Designing an antibody against a Micromonosporaceae anti-anti-sigma regulatory factor

Target sequence: MPQTSDRQPSLVDIERGDDGTLVVVPHGTVGAEHAGPLRRILVQAFRRERPSLVILDLADVAAVDPINLGTLIAAGEIAADQRVPIYYDNPPPILAGQLAAAGIPHQHVRTTDS

Starting antibody Fv, numbered sequentially along each chain: VH: EVQLVESGGGLVQPGGSLRLSCAASGFTFKYLEIHWVRQAPGKGLEWVGWISPRSGRTDYADSVKGRFTISADTSKNTAYLQMNSLRAEDTAVYYCARESLYFDYWGQGTLVTVSS VL: DIQMTQSPSSLSASVGDRVTITCRASQDINDNLAWYQQKPGKAPKLLIYSADTLESGVPSRFSGSGSGTDFTLTISSLQPEDFATYYCQQGYKYPWTFGQGTKVEIK

Co-folded model of the target and the binder:
């Protein structure tokens, strides 16, 4: 564990499965420095990769600024257009409320810790 | 190609135990919830319970709570249904299904018969 | 628990008929409704999710509509392979629950 934490951790990590599953993991307080990487990952995924499942793993997210919240919401809209299932996993309570207020269906939000 | 294959069904006496397996392939197993759904002969579908393979969290229908346990082994891409204290009303075909918002893939089912 | 009530329990129809099956939820489930088709001896097959979205590979004669508590599955022109039992299922809140099924039979 210490050796992986000693590398320069990305602002946004990715995991890909052989079946086309994409897991996107933003870290910390998601602000200006995350906006470019997060948007590029998601746009490239939907434009080029055509994933079979997208998981936005929000367990390590403390807070999200309005620009990045817009990116997370837009990912849901694009996923619906492409008929790709998408999940918002383990958002902290404030972010869960923001996603709900923005119209993200509650079935797309998963809480594995509660 | 997504595939779910149930196994372990058979004839068991009331009060007995049986363990079903649901072998999954063709998807990233740990990220999708696996459900058990049963169907008594000539009857409708009844949800039994689910597991998140990543977290190990489970939930169960009231009719089986305390008697059935769902588990998963992510290294084998397999979910299990441990059935204890079986009753005649547990007689059914048992399906596993993956949840990708809804049950988009199902196994072919395994029959459990609970009879004296 | 959210109860799902299908109507009718069974129906007889001829090839080419328009068939309508309804499903009512005991509380508002928004669009969190799926429809499944099941033939004897086979596992259920997902037809429609999110109330109105066809699953890949499902013929366009199938359609779904509704939101809130009242939902409809329509088969615009019944084909021989469509004689089956149809189930609705809510995916709004655990425990997930199914309607009792609607058997579509040859007249």
């Amino acid at each position: 564990m210490p050796q992986t934490s000693d590398r320069q951790p990305s602002l946004v990590d990715i995991e890909r499965g052989d079946d086309g599953t994409l897991v996107v993991v933003p870290h910390g307080t998601v602000g200006a420095e995350h906006a470019g990487p997060l948007r590029r990952i998601l746009v490239q995924a939907f434009r080029r990769e055509r994933p079979s499942l997208v998981i936005l793993d929000l367990a390590d997210v403390a807070a999200v600024d309005p620009i990045n919240l817009g990116t997370l919401i837009a990912a849901g809209e694009i996923a619906a257009d492409q008929r790709v299932p998408i999940y918002y996993d383990n958002p902290p309570p404030i972010l869960a409320g923001q996603l709900a207020a923005a119209g993200i269906p509650h079935q797309h939000v998963r809480t594995t810790d509660s | 190609e997504v595939q779910l294959v149930e196994s372990g069904g058979g004839l068991v006496q009331p009060g007995g135990s049986l363990r079903l397996s649901c072998a999954a392939s063709g998807f990233t197993f740990k990220y999708l919830e696996i459900h058990w759904v049963r169907q008594a002969p000539g009857k409708g579908l009844e949800w039994v319970g689910w597991i998140s393979p990543r977290s190990g969290r489970t939930d169960y229908a009231d009719s089986v709570k305390g008697r059935f346990t769902i588990s998963a082994d992510t290294s084998k891409n397999t979910a299990y249904l441990q059935m204890n204290s079986l009753r005649a009303e547990d007689t059914a075909v048992y399906y596993c299904a993956r949840e990708s918002l809804y049950f988009d893939y199902w196994g072919q089912g395994t029959l459990v018969t609970v009879s004296s | 628990d959210i109860q799902m009530t299908q109507s009718p329990s069974s129906l007889s129809a001829s090839v080419g008929d328009r068939v309508t099956i309804t499903c009512r939820a005991s509380q508002d489930i928004n669009d969190n409704l799926a429809w499944y088709q099941q033939k004897p001896g086979k596992a259920p097959k997902l037809l429609i999710y999110s109330a109105d979205t066809l699953e890949s590979g499902v013929p366009s004669r199938f359609s779904g509509s509704g939101s809130g508590t009242d939902f409809t599955l329509t088969i615009s022109s019944l084909q021989p392979e469509d004689f089956a039992t149809y189930y609705c299922q809510q995916g709004y809140k655990y425990p997930w629950t199914f309607g009792q099924g609607t058997k579509v039979e040859i007249k």

All structures here, and all verdicts on whether a mutation helps, harms or maintains binding, are computed rather than measured.

What happens with tyrosine in place of heavy-chain Phe27, which rests against target Asp19, and arginine in place of heavy-chain Glu99, which grazes target Tyr87?

Prediction: The variant is far less likely to bind than the starting design, which remains the running best. The model cannot place it reliably, so contacts cannot show whether the added hydroxyl or the reversed charge is responsible.

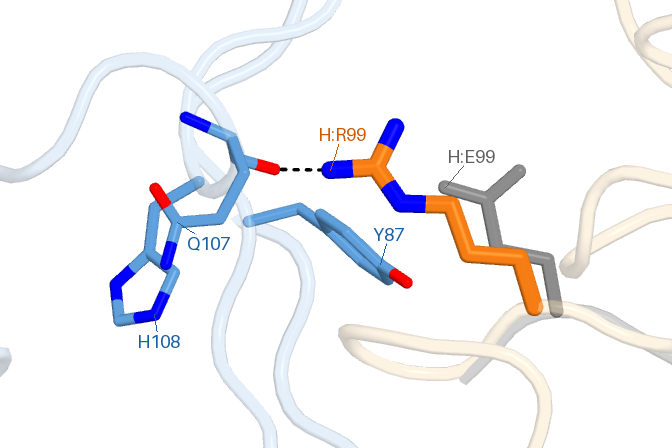
Arginine in place of heavy-chain Glu99 near target Tyr87, Gln107 and His108, with the old side chain gray, the new one orange and target residues blue. The close-ups each come from a single predicted structure, whose polar contacts are dashed; the description keeps to bonds found in a majority of the models.

What about threonine in place of heavy-chain Phe27, against target Asp19, with aspartate in place of heavy-chain Ser55, against target Thr112?

Prediction: Binding is expected to weaken greatly, and no dependable complex emerges. Threonine may leave a gap where the ring supported CDR-H1, or aspartate may be unwelcome near target Asp113.

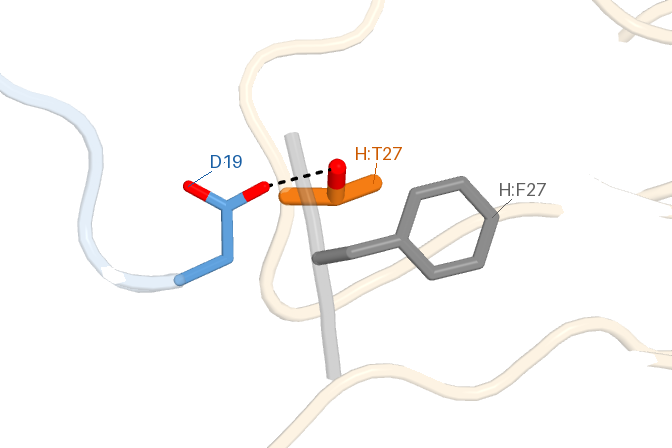
Threonine in place of heavy-chain Phe27, with target Asp19.

Heavy-chain Tyr31 hydrogen-bonds to target Glu15, lies against Val23 and Ile55, and bonds through its backbone to Arg110. How does leucine in place of Tyr31 fare, with leucine also in place of heavy-chain Arg57, which touches target Asp113?

Prediction: By the model, this variant is much less likely to bind, and its placement is uncertain. Both mutations remove a polar group beside a target acid, a plausible cost that greasy contact may not repay.

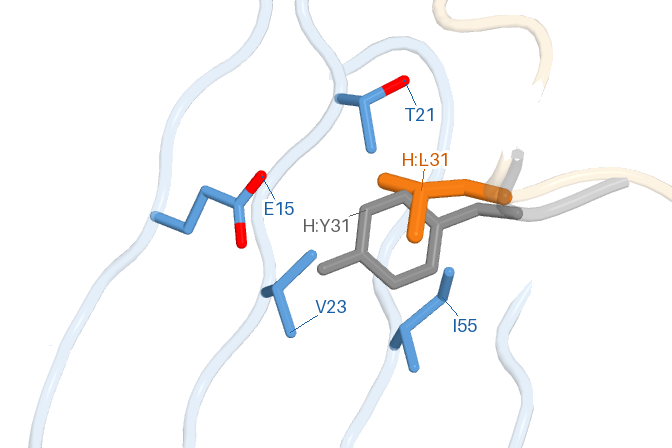
Leucine in place of heavy-chain Tyr31, overlaid on the earlier pose, with target Glu15, Thr21, Val23 and Ile55.

What follows from arginine in place of heavy-chain Tyr31, the partner of target Glu15, and tyrosine in place of light-chain Gly91, which brushes target Gln107?

Prediction: The pair is predicted to strengthen binding greatly, and both mutations enter the running best. Arg31 forms salt bridges with target Glu15 and Asp57 while retaining the Val23, Ile55 and Arg110 contacts. Arginine seems suited to this spot because its long stem covers hydrophobic residues while its charged tip reaches the acids. Light-chain Tyr91 still only brushes Gln107, though its share of the gain is not isolated.

Elsewhere, heavy-chain Arg98 gains a salt bridge to target Asp19, heavy-chain Glu99 a hydrogen bond to target Tyr87, and light-chain Tyr49 one to the backbone of target Arg83. Heavy-chain Thr28 lets go of target Asp19 and Thr21.

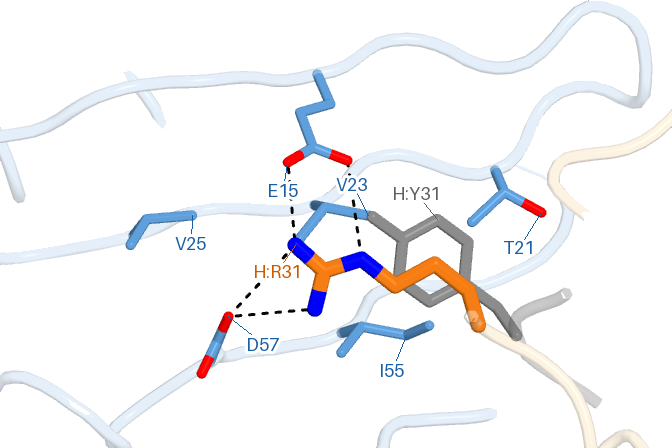
Arginine in place of heavy-chain Tyr31, with target Glu15, Thr21, Val23, Val25, Ile55 and Asp57.

What is the effect of aspartate in place of heavy-chain Leu32, which sits against target Leu53, and valine in place of heavy-chain Tyr102, which skims target Pro85?

Prediction: Modelled binding falls far below the running best, with no trustworthy structure. Putting a charge against a leucine is the likelier problem, since it must shed water without gaining a partner, but valine may contribute.

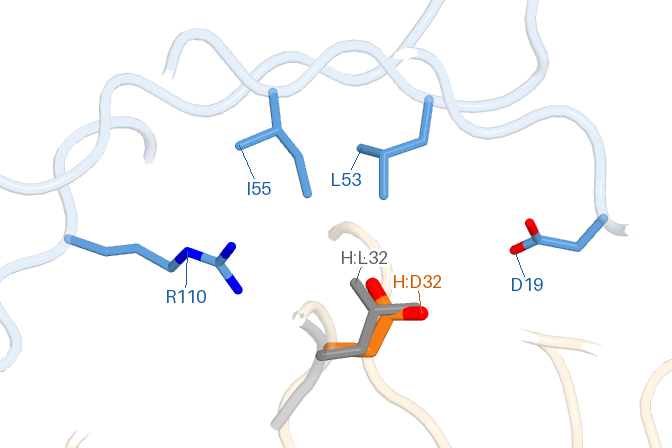
Aspartate in place of heavy-chain Leu32, overlaid on the earlier pose, with target Asp19, Leu53, Ile55 and Arg110.

Heavy-chain Glu33 lightly touches target Arg110, and heavy-chain Glu99 hydrogen-bonds to target Tyr87. What comes of arginine in place of Glu33 and glycine in place of Glu99?

Prediction: The model finds the variant far less likely to bind and settles on no arrangement. Arg33 could repel target Arg110, while glycine removes the hydrogen-bonding side chain and may loosen CDR-H3.

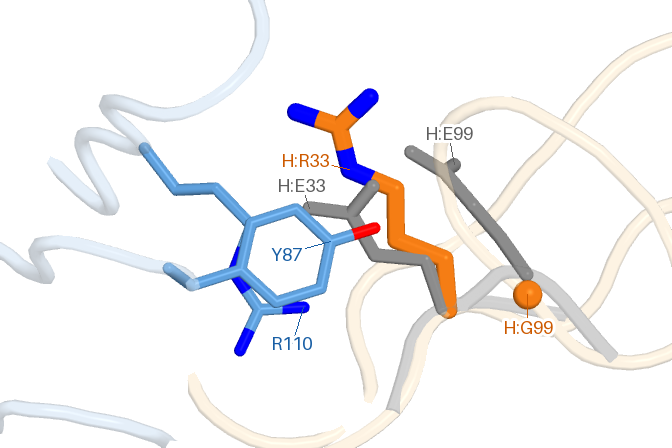
Arginine in place of heavy-chain Glu33 and glycine in place of heavy-chain Glu99, overlaid on the earlier pose, with target Tyr87 and Arg110.

Heavy-chain Arg31 bridges target Glu15 and Asp57, while light-chain Tyr49, in the framework, lies along target Arg83 and bonds to its backbone. What if there is proline in place of Arg31 and arginine in place of Tyr49?

Prediction: A large loss of binding is expected, and the docking is unreliable. Proline cannot make salt bridges and constrains the loop, while Arg49 would bring like charges together. Either could be enough.

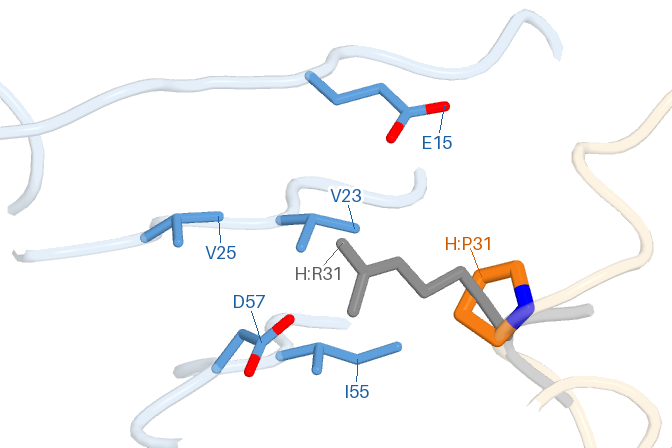
Proline in place of heavy-chain Arg31, with target Glu15, Val23, Val25, Ile55 and Asp57.

Heavy-chain Leu101 nestles against target Pro85, Tyr87 and His108, its backbone bonded to Tyr87. How does phenylalanine in place of Leu101 do, alongside tyrosine in place of heavy-chain Glu33, at the edge of target Arg110?

Prediction: This combination is predicted to weaken binding sharply. With no credible complex, the cause stays open: the ring at 101 may fit awkwardly, or the acid at 33 may matter more than its light contact suggests.

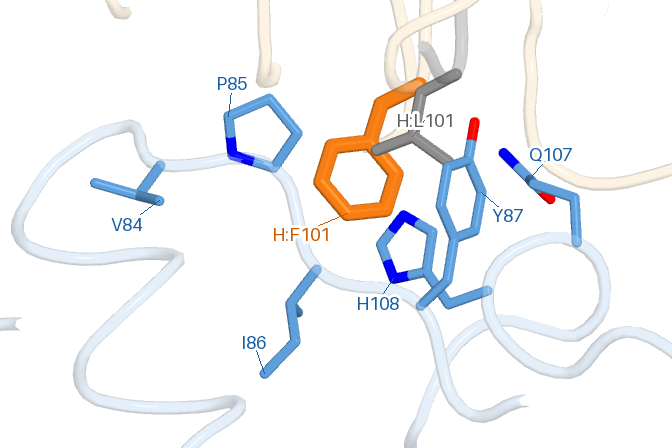
Phenylalanine in place of heavy-chain Leu101, with target Val84, Pro85, Ile86, Tyr87, Gln107 and His108.

What results from tryptophan in place of heavy-chain Tyr102, which skims target Pro85, and aspartate in place of light-chain Tyr49, which holds target Arg83?

Prediction: The variant is less likely to bind, by the model. Trp102 makes fuller contact with Pro85, but Asp49 finds no lasting partner, perhaps being too short to reach Arg83. The contacts do not establish which mutation causes the decline.

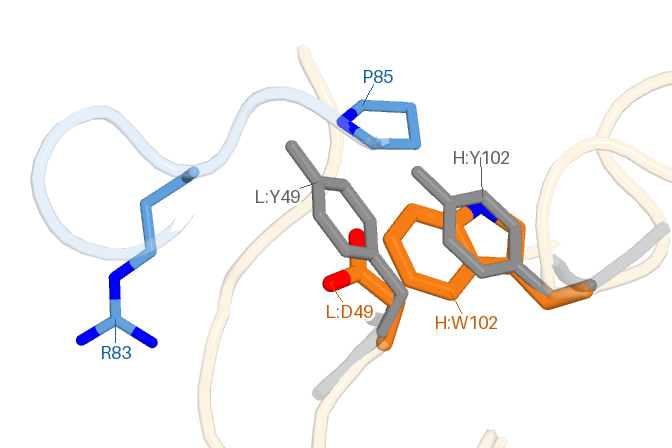
Tryptophan in place of heavy-chain Tyr102 and aspartate in place of light-chain Tyr49, with target Arg83 and Pro85.

In CDR-L3, light-chain Tyr91 brushes target Gln107, and light-chain Tyr92 leans on target His106 and bonds to it through the backbone. What about phenylalanine in place of Tyr91 and isoleucine in place of Tyr92?

Prediction: Computed binding weakens. Phe91 keeps the faint Gln107 contact, while Ile92 loses the hydrogen bond and only grazes His106 and Gln107. That loss may contribute, but so may the missing hydroxyl at 91.

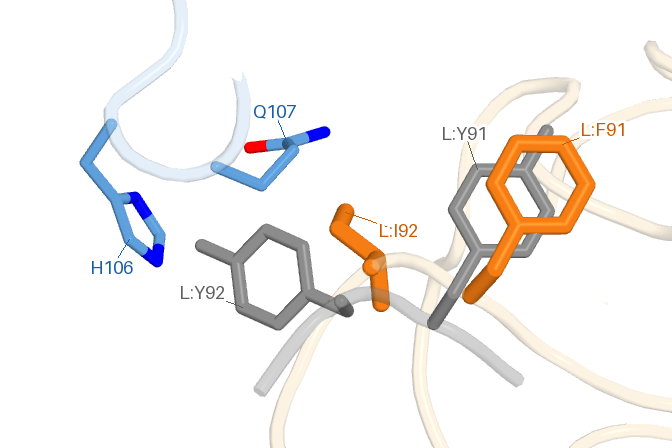
Phenylalanine in place of light-chain Tyr91 and isoleucine in place of light-chain Tyr92, with target His106 and Gln107.

Consider tryptophan in place of heavy-chain Leu101, against target Pro85, Tyr87 and His108, with serine in place of light-chain Asn32, which hydrogen-bonds to target Gln107. How does binding respond?

Prediction: The model expects it to weaken. Trp101 keeps leucine's contacts and adds target Ile86, including a bond to its backbone. Heavy-chain Tyr102 also settles against target Pro85, and light-chain Asp52 pairs with target Arg83. However, Ser32 drops Gln107 and light-chain Tyr92 releases target His106, losses that may outweigh the gains.

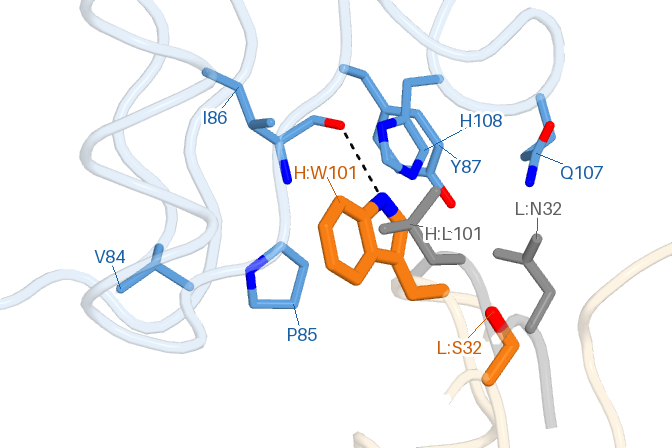
Tryptophan in place of heavy-chain Leu101 and serine in place of light-chain Asn32, with target Val84, Pro85, Ile86, Tyr87, Gln107 and His108.

What happens with aspartate in place of heavy-chain Glu33, near target Arg110, and glutamine in place of heavy-chain Arg98, the salt-bridge partner of target Asp19?

Prediction: Binding becomes far less likely in the model, which offers no secure placement. Neutral glutamine cannot sustain the salt bridge, a reasonable suspect, though shortening the acid at 33 may also hurt.

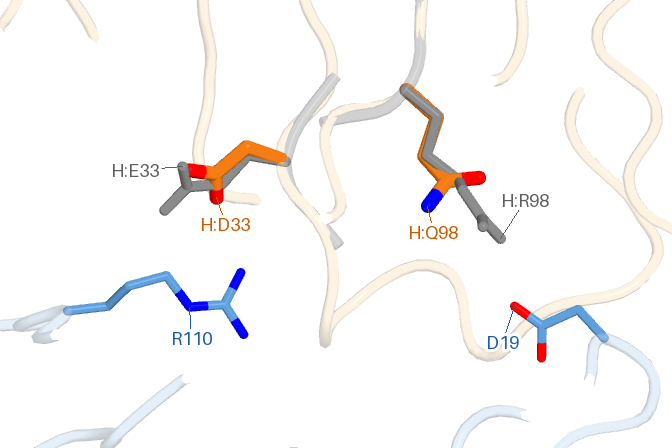
Aspartate in place of heavy-chain Glu33 and glutamine in place of heavy-chain Arg98, overlaid on the earlier pose, with target Asp19 and Arg110.

Heavy-chain Thr28 now just reaches target Gly17, and heavy-chain Ser100 grazes target Leu53, Pro85 and Tyr87. What do leucine in place of Thr28 and alanine in place of Ser100 do?

Prediction: Together they are predicted to strengthen binding by a large margin, and both join the running best. Leu28 lies against Gly17, and Ala100 against Leu53. Glycine leaves a strand surface that leucine can cover, and alanine probably suits a hydrophobic neighbor better than serine's hydroxyl does. The credit belongs to the pair.

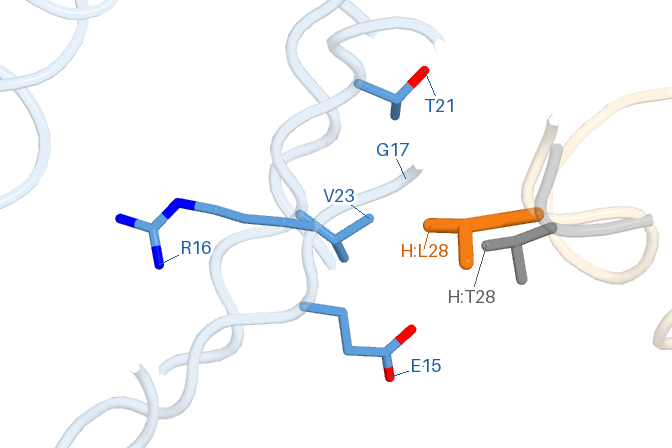
Leucine in place of heavy-chain Thr28, with target Glu15, Arg16, Gly17, Thr21 and Val23.

Heavy-chain Arg54 forms a salt bridge with target Asp57, and light-chain Thr53 touches and hydrogen-bonds to target Arg83. What is expected of tryptophan in place of each?

Prediction: The variant is less likely to bind than the running best, by the model. Trp54 only skims target Asn90 and Thr112, while Trp53 rests on target Ala80 and Arg83 without the hydrogen bond. Heavy-chain Glu33 gains a salt bridge to target Arg110, but heavy-chain Ser55 leaves target Asp113 and light-chain Tyr49 no longer lies along Arg83. Bulk seems a poor exchange for the combined polar contacts.

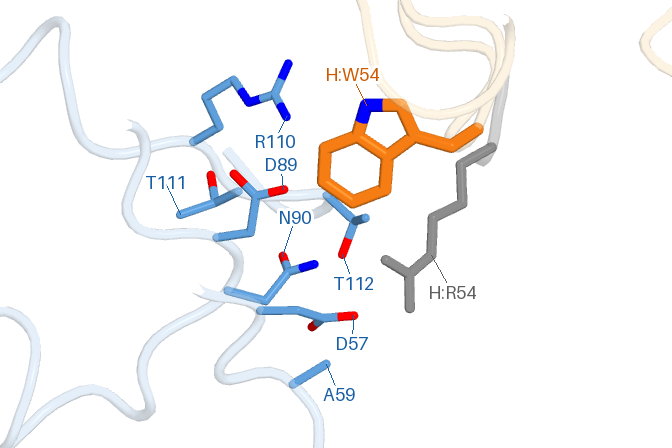
Tryptophan in place of heavy-chain Arg54, with target Asp57, Ala59, Asp89, Asn90, Arg110, Thr111 and Thr112.

How does the design fare with tyrosine in place of heavy-chain Arg98, paired with target Asp19, and phenylalanine in place of light-chain Tyr92, against target His106?

Prediction: Modelled binding drops steeply, and the complex is unresolved. Phenylalanine removes only a hydroxyl, so suspicion falls on the lost charge at 98, as it did with glutamine.

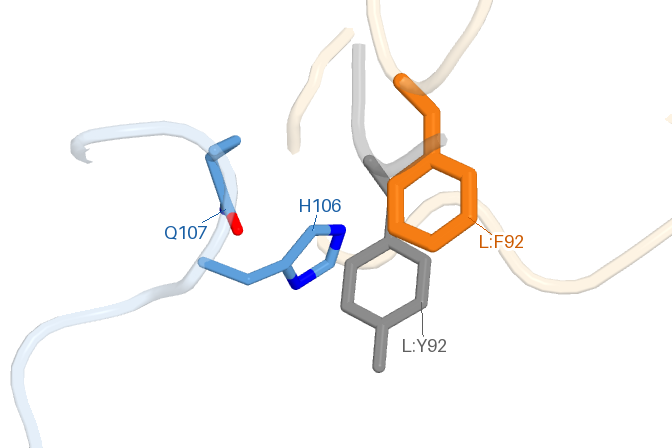
Phenylalanine in place of light-chain Tyr92, with target His106 and Gln107.

Light-chain Tyr49 and Tyr92 engage target Arg83 and His106, respectively. What follows from aspartate in place of Tyr49 and isoleucine in place of Tyr92?

Prediction: Binding is predicted to stay about the same, so the running best stands. Asp49 has no steady contact, and Ile92 only grazes target His106 and Gln107. Heavy-chain Arg57 picks up target Thr112 as heavy-chain Ser55 loses target Asp113. Both tyrosines appear dispensable here. The earlier declines with these mutations may therefore reflect their companion mutations or the older design.

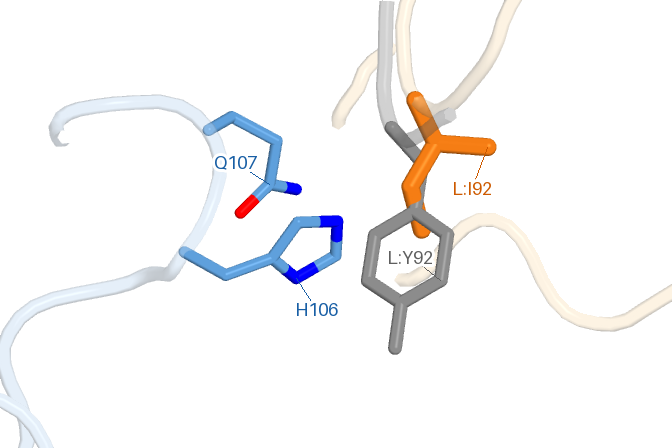
Isoleucine in place of light-chain Tyr92, with target His106 and Gln107.

Heavy-chain Gly26 makes a backbone-to-backbone hydrogen bond with target Asp19. What about leucine in place of Gly26, with phenylalanine in place of light-chain Tyr92, against target His106?

Prediction: The pair is expected to weaken binding, although both positions keep their contacts. Heavy-chain Leu28 gains target Asp19 and Thr21, and heavy-chain Glu33 moves against target Arg110. Meanwhile, heavy-chain Arg31 loses its backbone bond to Arg110, and heavy-chain Leu32 leaves target Leu53. Replacing flexible glycine may have shifted CDR-H1.

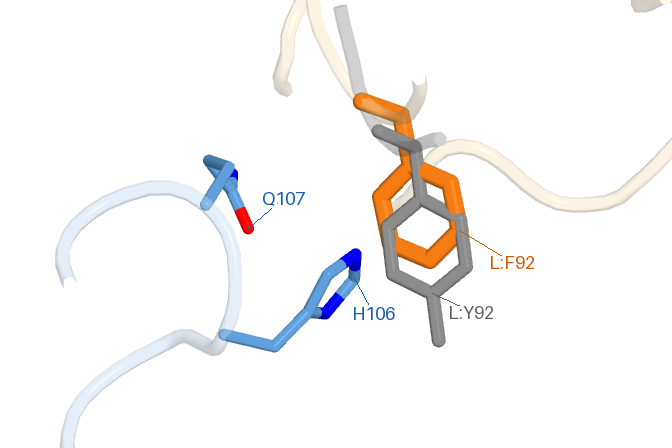
Phenylalanine in place of light-chain Tyr92, with target His106 and Gln107.

What is the effect of alanine in place of heavy-chain Arg57, now only brushing target Thr111, and arginine in place of heavy-chain Tyr102, which skims target Pro85?

Prediction: The model sees essentially no change in binding, and neither mutation is kept. Ala57 has no lasting contact, and Arg102 still skims Pro85, suggesting that both positions are peripheral. Light-chain Asn32 draws against target Gln107, while heavy-chain Ser55 and light-chain Tyr49 loosen from target Asp113 and Arg83. Even the salt bridge from heavy-chain Arg54 to target Asp57 disappears without evident cost.

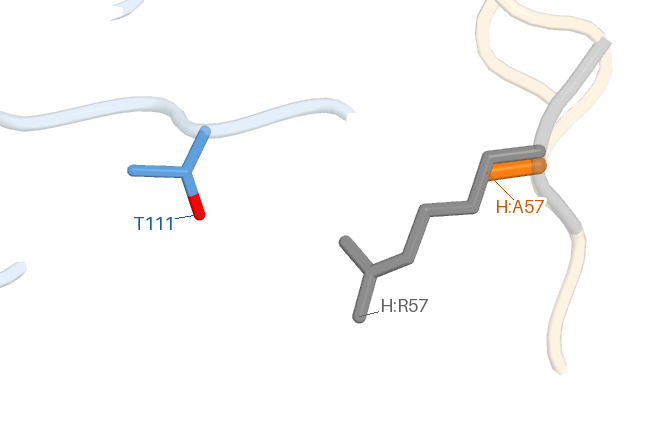
Alanine in place of heavy-chain Arg57, with target Thr111.

The best design overall, far more likely to bind than the start by the model, carries heavy-chain Leu28, Arg31 and Ala100 and light-chain Tyr91: VH: EVQLVESGGGLVQPGGSLRLSCAASGFLFKRLEIHWVRQAPGKGLEWVGWISPRSGRTDYADSVKGRFTISADTSKNTAYLQMNSLRAEDTAVYYCAREALYFDYWGQGTLVTVSS VL: DIQMTQSPSSLSASVGDRVTITCRASQDINDNLAWYQQKPGKAPKLLIYSADTLESGVPSRFSGSGSGTDFTLTISSLQPEDFATYYCQQYYKYPWTFGQGTKVEIK

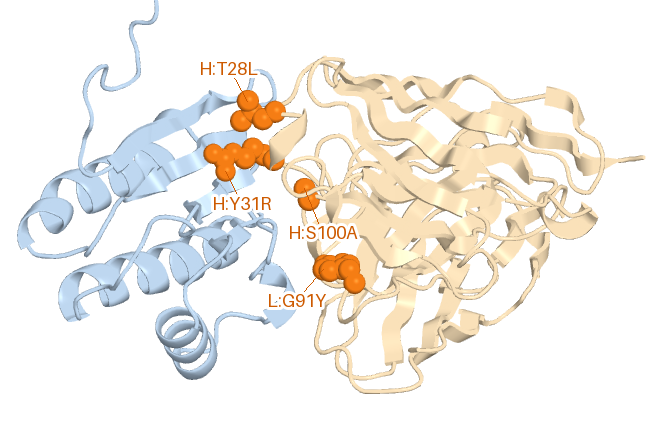
The final complex, with the target pale blue, the antibody pale orange and side chains that differ from the start as orange spheres.

The predictions favor an interface carried mainly by CDR-H1 and CDR-H3. The target's acids call for long, positive side chains: heavy-chain Arg31 for Glu15 and Asp57, and heavy-chain Arg98 for Asp19. Nonpolar side chains suit the neighboring surface, with heavy-chain Leu28 over target Gly17, Leu32 and Ala100 against target Leu53, and Leu101 against target Pro85, Tyr87 and His108. Heavy-chain Glu99 and light-chain Asn32 and Thr53 supply hydrogen bonds to target Tyr87, Gln107 and Arg83, respectively. Heavy-chain positions 57 and 102 and light-chain positions 49 and 92 tolerate some changes.

Because mutations came in pairs, the cautions are inferences. The predictions favor keeping heavy-chain Gly26, Phe27 and Glu33, and they discourage removing the charge at heavy-chain 31, 98 or 99, placing an acid against target Leu53, or adding large rings merely to gain contact.